# Editing a nanobody against an archaeal PTS EIIB type-2 domain-containing protein

The target, an archaeal PTS EIIB type-2 domain-containing protein: MTYSYILGRELKVLTVCGVGQGSSLIMKMFVDDVFKELGIPAKVEPTEILTAKAGGADIIVCSIIHEPELKGSAKIIVGLKSLVDKKEMREKITKALLDAGWIEKK

The starting nanobody, numbered sequentially along its chain: EVQLVESGGGLVQPGRSLTLSCAASGSIFSTDVFGWYRQAPGKQRELVAAIEDGNPGYADSVKGRFTISRDNAKNSIYLQMNSLRPEDTALYYCARTLSEDADFTYWGQGTQVTVSS

Structure prediction before any mutation:
Amino acid sequence: MTYSYILGRELKVLTVCGVGQGSSLIMKMFVDDVFKELGIPAKVEPTEILTAKAGGADIIVCSIIHEPELKGSAKIIVGLKSLVDKKEMREKITKALLDAGWIEKK
Amino acid sequence: EVQLVESGGGLVQPGRSLTLSCAASGSIFSTDVFGWYRQAPGKQRELVAAIEDGNPGYADSVKGRFTISRDNAKNSIYLQMNSLRPEDTALYYCARTLSEDADFTYWGQGTQVTVSS
Repeated sequence: MTYSYILGRELKVLTVCGVGQGSSLIMKMFVDDVFKELGIPAKVEPTEILTAKAGGADIIVCSIIHEPELKGSAKIIVGLKSLVDKKEMREKITKALLDAGWIEKK
Repeated sequence: EVQLVESGGGLVQPGRSLTLSCAASGSIFSTDVFGWYRQAPGKQRELVAAIEDGNPGYADSVKGRFTISRDNAKNSIYLQMNSLRPEDTALYYCARTLSEDADFTYWGQGTQVTVSS
């Protein structure tokens, strides 16, 4: 199944793993791969919770333990159980994009 | 309490290989995430490779040349670096993020890799 990306612009995506920047960099690397595989232009940047809560991002991808705290900080919030499971990432990100109407089935 | 000790760095010619090791103190869990990072002079620190259990990931600049692995019995994480280039010259760090507390990442002190003719 393939999808068409509706918005056409580069998405601003933040990765968040609390105060530890190392885990956010790990998320960034794998999330970058997911957006490349989907063919969706995205600028993925690691950040801290407080910065992410200030707003401005289209999507926040975070460790699932932080999802409730970040609710409302971006249009899409994706909580992950694993920092490195690209299958989980792709499935959750794809569903969130579909639910938001930012992608649609071809 | 977690300590990480990197080893295996050195001076090598372009095209050669090195294996970096990272010995972790204390118990490690299959859900802990380990990463290799590097910082070259004048550059920002970048993630090179990461592994959670048996699931590795790599930066684009090293895909196909570097392999991360872990040996839970030895509490050790490895980075096999093949086809080394001068651009791989950097201080290499091992890092560990505990699965139960993604807020904290533990860092080693680093091991220098220099790739030069």

All structures and outcomes here were computed, and none was measured in an experiment.

Design 1. The edit modeled here was D101G, in the binder's CDR3, and it appeared to leave binding about the same. Neither the starting nanobody nor this variant could be placed reliably on the target, so no contacts showed what removing the charge did. The starting design remained the current lead.

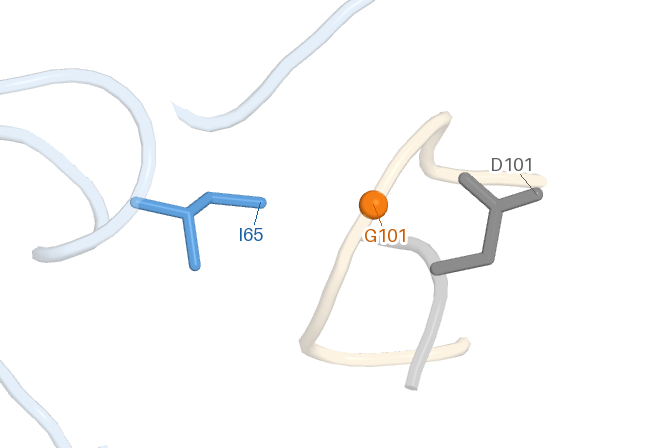
D101G near target I65, with the old side chain in gray, the new one in orange and the target in blue. Dashes in these pictures mark polar contacts in a single prediction; the text goes by what most predictions agree on, which may be fewer bonds.

Design 2. By the model's reckoning, the A50V/E52F/A59L/D103Y variant was a weaker binder than the current lead. It added hydrophobic bulk to CDR2 and CDR3 and removed two acidic side chains, but its placement stayed uncertain, leaving the decline unexplained.

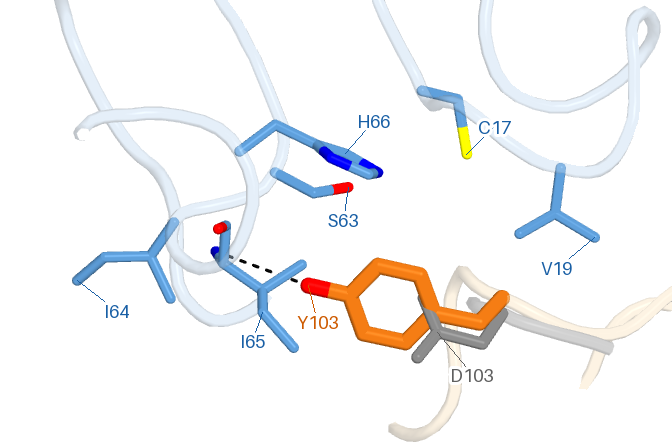
D103Y near target C17, V19, I65 and H66, with the old binder laid onto the new pose.

Design 3. With E52T, in CDR2, the binder's predicted hold on the target was essentially unchanged. Trading glutamate for a small, neutral side chain still gave no dependable binding position, and the edit was dropped.

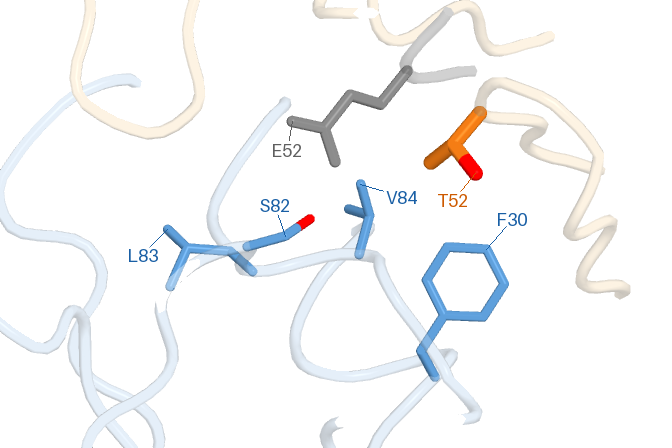
E52T beside target F30, S82, L83 and V84.

Design 4. In the T97N/D103V variant, computed recognition of the target was much as before. These CDR3 edits kept position 97 polar and made 103 hydrophobic. The complex remained ill defined, and neither edit was kept.

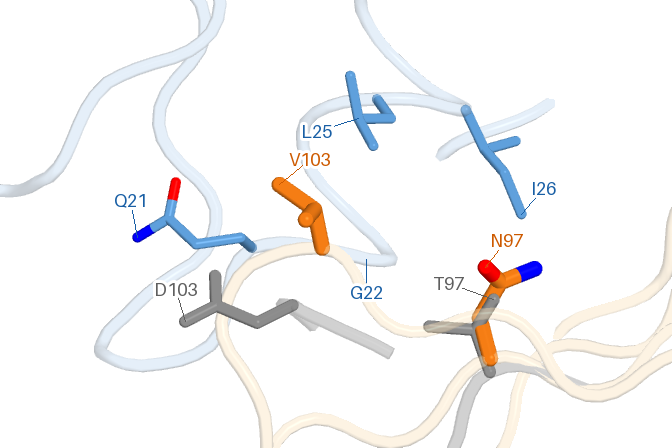
T97N/D103V with target Q21, G22, L25 and I26, the old binder overlaid on the new pose.

Design 5. Modeled next was T97I, which appeared to enhance binding. The nanobody now took up a defined position, with I97 in CDR3 resting against target S23 and L83. Isoleucine keeps threonine's branched shape but has no hydroxyl to bury, which probably suited this partly hydrophobic spot. This became the current lead.

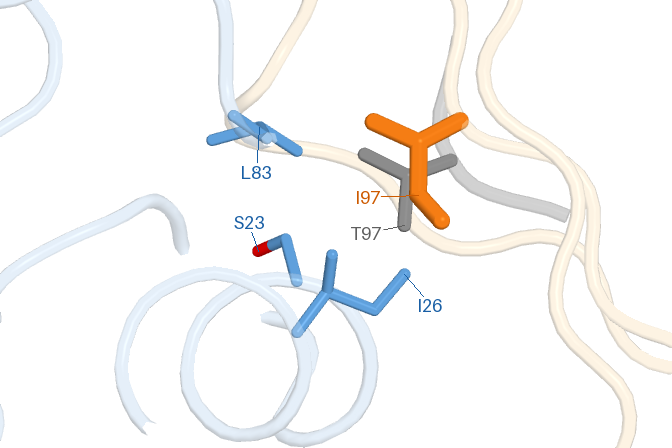
T97I among target S23, I26 and L83.

Design 6. The model rated E52Y/G54E/N55G/F104K a stronger binder than the current lead. In CDR2, E52 had hydrogen-bonded to target S82 and leaned on V84. The nanobody now shifted, and Y52 lay against target F30 and K86, hydrogen-bonding to the latter. Binder E54 formed a salt bridge with target R90, where glycine had made no lasting contact, and binder D53 paired with target K87. G55 gave up asparagine's faint contact with target V84, while CDR3 position 104 stayed out of the interface. An aromatic ring and acidic groups plausibly suited this hydrophobic and basic surface, outweighing a lost bridge from binder D60 to target K36 and new like-charge pairs at target K36 and E37. No single edit could be credited, and all four were carried forward.

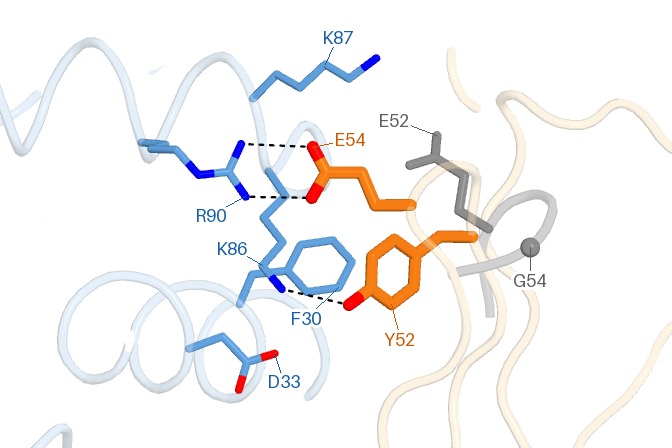
E52Y/G54E with target F30, K86, K87 and R90, the old binder superimposed on the new pose.

Design 7. With D103L, the binder's predicted hold was far weaker. Leucine met target V19 just as the CDR3 aspartate had, while the distant bridge between binder D53 and target K87 disappeared. The local contacts did not explain so large a drop, and the current lead stood.

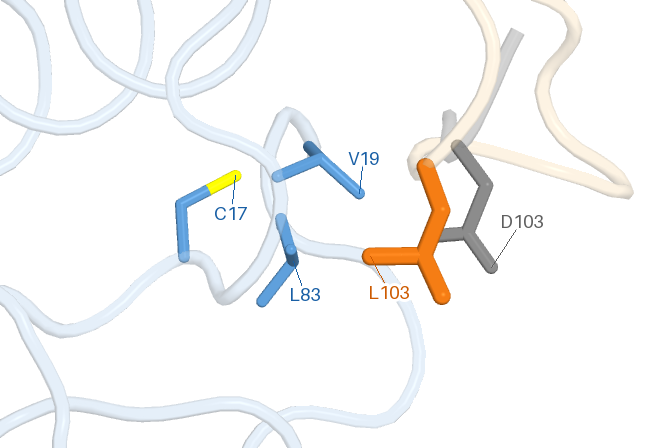
D103L beside target C17, V19 and L83.

Design 8. In the T31S/E100S variant, computed recognition of the target was better. Neither position, in CDR1 and CDR3 respectively, made steady contact before or after. Binder D103, however, left target V19 to nestle against S82 and hydrogen-bond to it, and took over a backbone hydrogen bond to target S23 from binder A102. The benefit may therefore have come indirectly, through a reseated CDR3. Both edits joined the current lead.

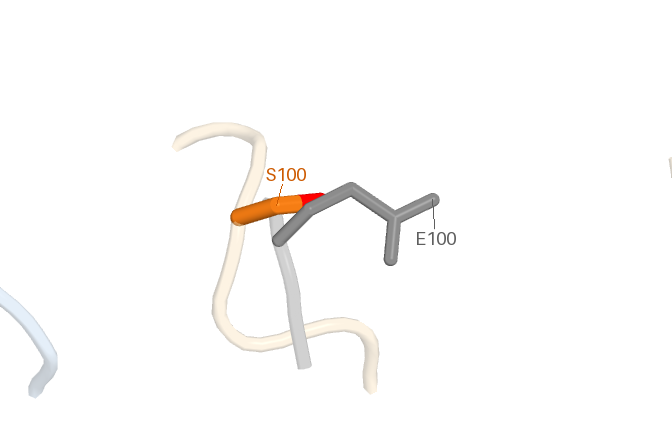
E100S, with no target residue near enough to be drawn.

Design 9. The edits modeled here were Y52Q/E54D/I97L/T105L, and they appeared to impair binding severely. Q52 still reached target F30 and bonded to the K86 backbone, but no longer packed against that lysine. The shorter D54 lost target R90. In CDR3, L97 exchanged target I26 for S23, L105 replaced a hydrogen bond to target S23 with packing at G22, and D103 let go of target S82. These combined losses probably outweighed the restored bridge from binder D60 to target K36.

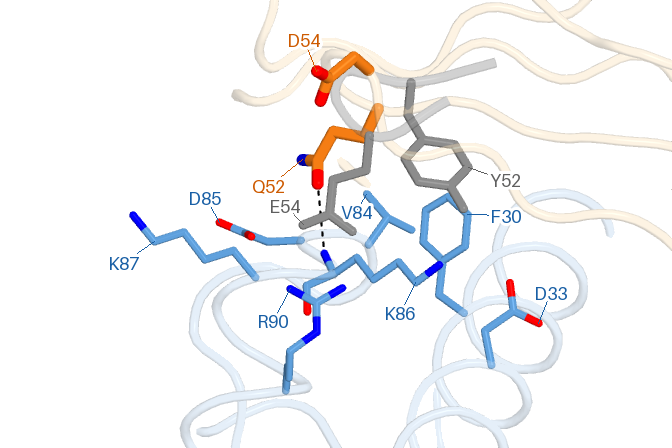
Y52Q/E54D near target F30, K86, K87 and R90.

Design 10. By the model's reckoning, Y52R/G57N/I97L/A102K bound far more weakly than the current lead. The nanobody no longer had a reliable position, so its new contacts could not be read. Arginine in place of Y52 would have brought positive charge toward target K86, a plausible problem, though any of the four edits could have contributed.

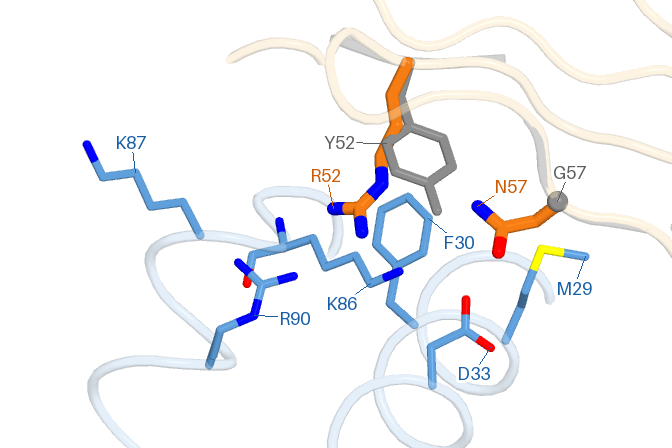
Y52R/G57N laid onto the earlier design's pose, near target M29, F30, K86 and R90.

Design 11. When D103L was tried on the updated lead, the predicted hold was weaker. Aspartate had hydrogen-bonded to target S82 and the L83 backbone, and through its own backbone to S23. Leucine, whose side chain cannot form such bonds, met only target V19. Binder T105 also lost its bond to target S23, although binder A102 gained one. With design 7, this suggested that position 103 was better served by a small polar acid than by a hydrophobe of similar shape.

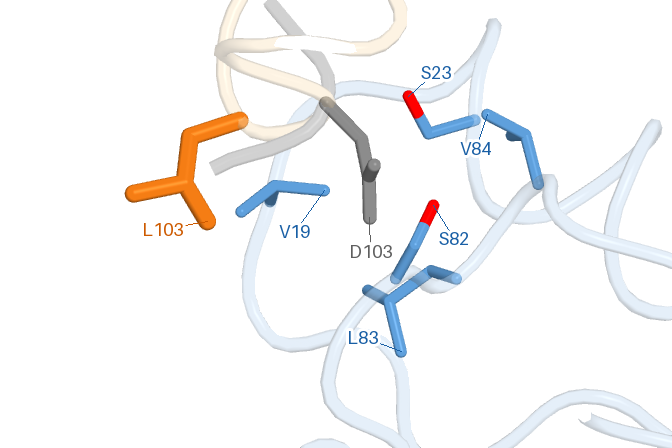
D103L with target V19, S23, S82 and L83.

Design 12. In the G57V/A102V variant, computed recognition was far poorer. Both positions had only grazed the target. Now V57 in CDR2 pressed against target M29 and F30, while V102 in CDR3 met target L83 and made a backbone bond to S23. But the nanobody moved, separating its Y52 from target K86 and its E54 from target R90. The added bulk seemed to buy local contact at the expense of the overall fit.

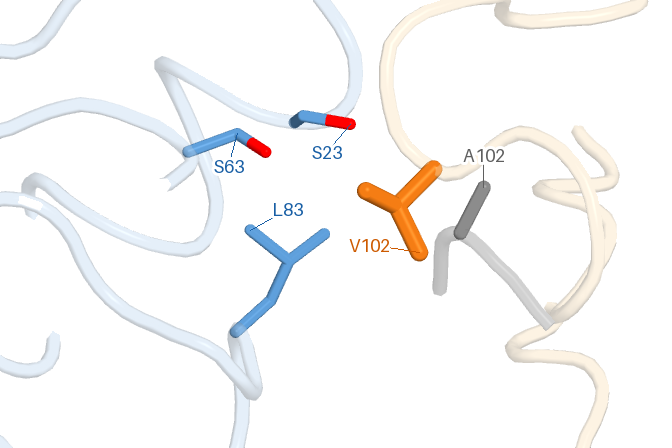
A102V near target S23, S63 and L83.

Design 13. Modeling Y58I/I97L/S99L/A102I suggested impaired binding. CDR2 position 58 still only brushed target M29. In CDR3, L97 kept target I26 and V84 and added S23, L99 settled against target V84 and D85, and I102 reached target S82. Meanwhile, binder D103 lost its bonds to target S23 and S82. The extra hydrophobic contact apparently could not replace that polar network.

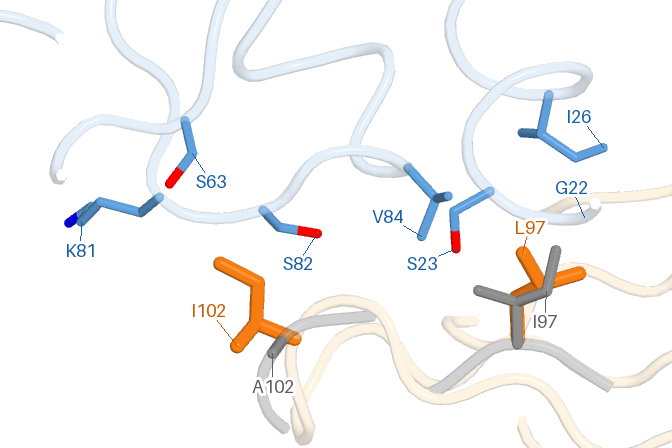
I97L/A102I with target S23, I26, S82 and V84.

Design 14. The model judged Y52E/E54D/P56T/I97V a far weaker binder than the current lead. E52 stayed against target K86 but lost F30 and brought negative charge close to target D85. D54 again missed target R90, hinting that glutamate's extra length mattered. T56 gained a backbone bond to target K86, but V97 lost target I26 and binder D103 came away from target S23 and S82. The cost could not be assigned to one edit.

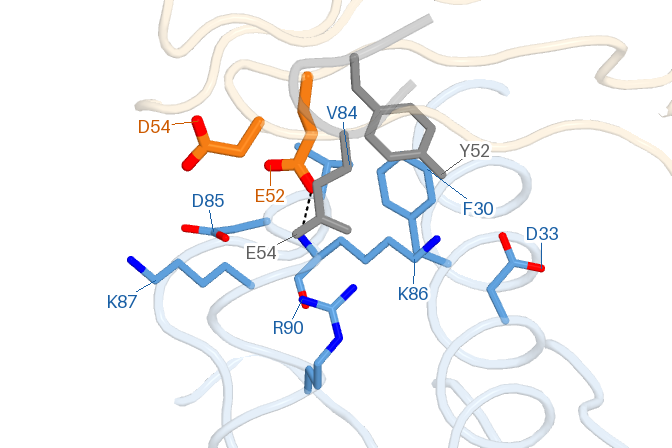
Y52E/E54D near target F30, D85, K86 and R90.

Design 15. With V33A, in CDR1, the binder's predicted hold was far weaker. Valine had spanned target I26, F30 and V84, whereas alanine reached only V84. Binder A50 picked up target I26 and F30, but Y52 lost target K86 and D103 lost its backbone bond to target S23. This lone edit suggested that valine's two methyl groups both filled the hydrophobic patch and helped seat the neighboring loops.

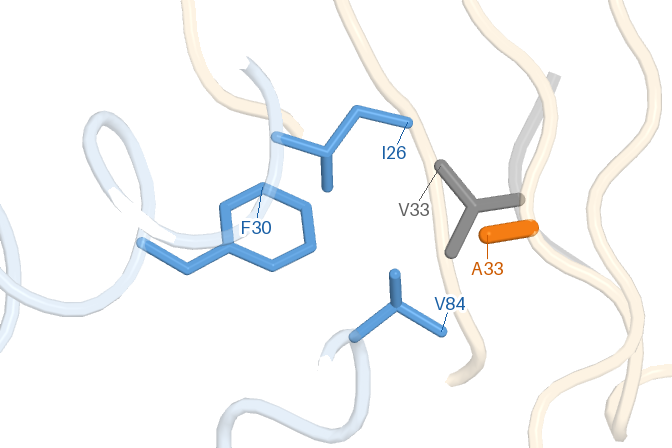
V33A among target I26, F30 and V84.

Design 16. In the A102L/T105Q variant, computed recognition was poorer. Within CDR3, L102 merely skimmed target V19, as alanine had. Q105 kept the hydrogen bond to target S23 and added contacts with G20 and G22, and binder S99 bonded to target S82. Yet binder D103 lost its backbone bond to target S23 and its packing against S82, which may have mattered more. The edits were dropped.

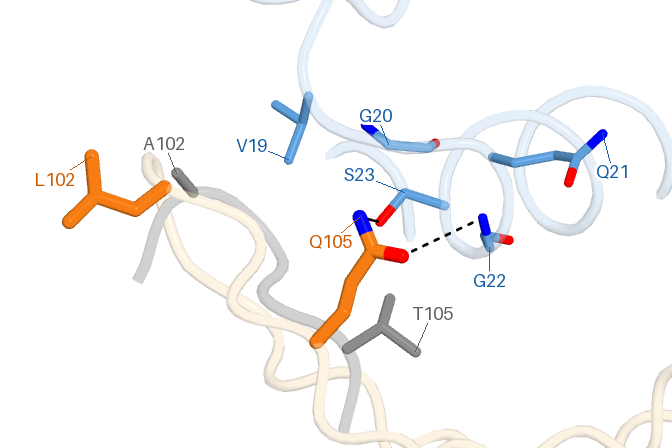
A102L/T105Q beside target V19, G20, G22 and S23.

The best design overall was design 8, which carried T31S/E52Y/G54E/N55G/T97I/E100S/F104K. It was predicted to bind far better than the starting nanobody, with moderate confidence in the modeled interface.

Its sequence: EVQLVESGGGLVQPGRSLTLSCAASGSIFSSDVFGWYRQAPGKQRELVAAIYDEGPGYADSVKGRFTISRDNAKNSIYLQMNSLRPEDTALYYCARILSSDADKTYWGQGTQVTVSS

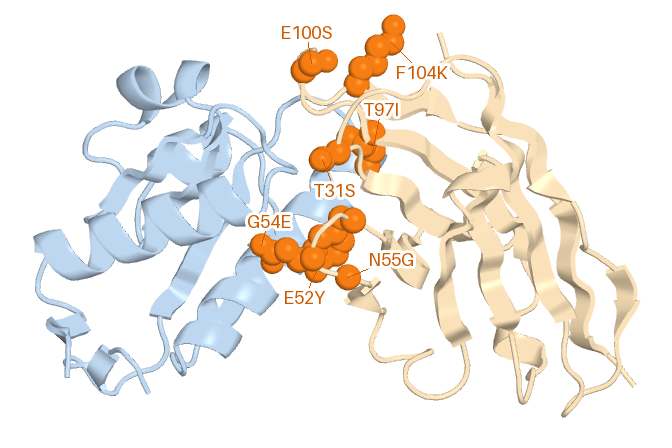
The final complex, with the target in pale blue, the binder in pale orange and side chains that differ from the start as orange spheres.

Against this target, the predictions favored a snug hydrophobic center. Branched side chains at binder V33 and I97 together covered target I26, F30 and V84, and single edits supported both choices. Framework residues Y37, L47 and W107 extended the contact over target G22, L25 and M29.

Around that center, they favored specific polar partners. In CDR3, these were aspartate at 103 for target S23, S82 and L83, and threonine at 105 for target S23. In CDR2, they were tyrosine at 52 for target F30 and K86, and a glutamate at 54 long enough to reach target R90. The evidence for Y52, E54 and T105 came only from combined edits.

The predictions argued against shrinking binder V33 or putting leucine at 103. More tentatively, they disfavored a charge in place of Y52, a shorter acid at 54, and extra bulk at binder positions 57 or 102. New contacts generally failed to pay when they came at the cost of those made by Y52, E54 or D103.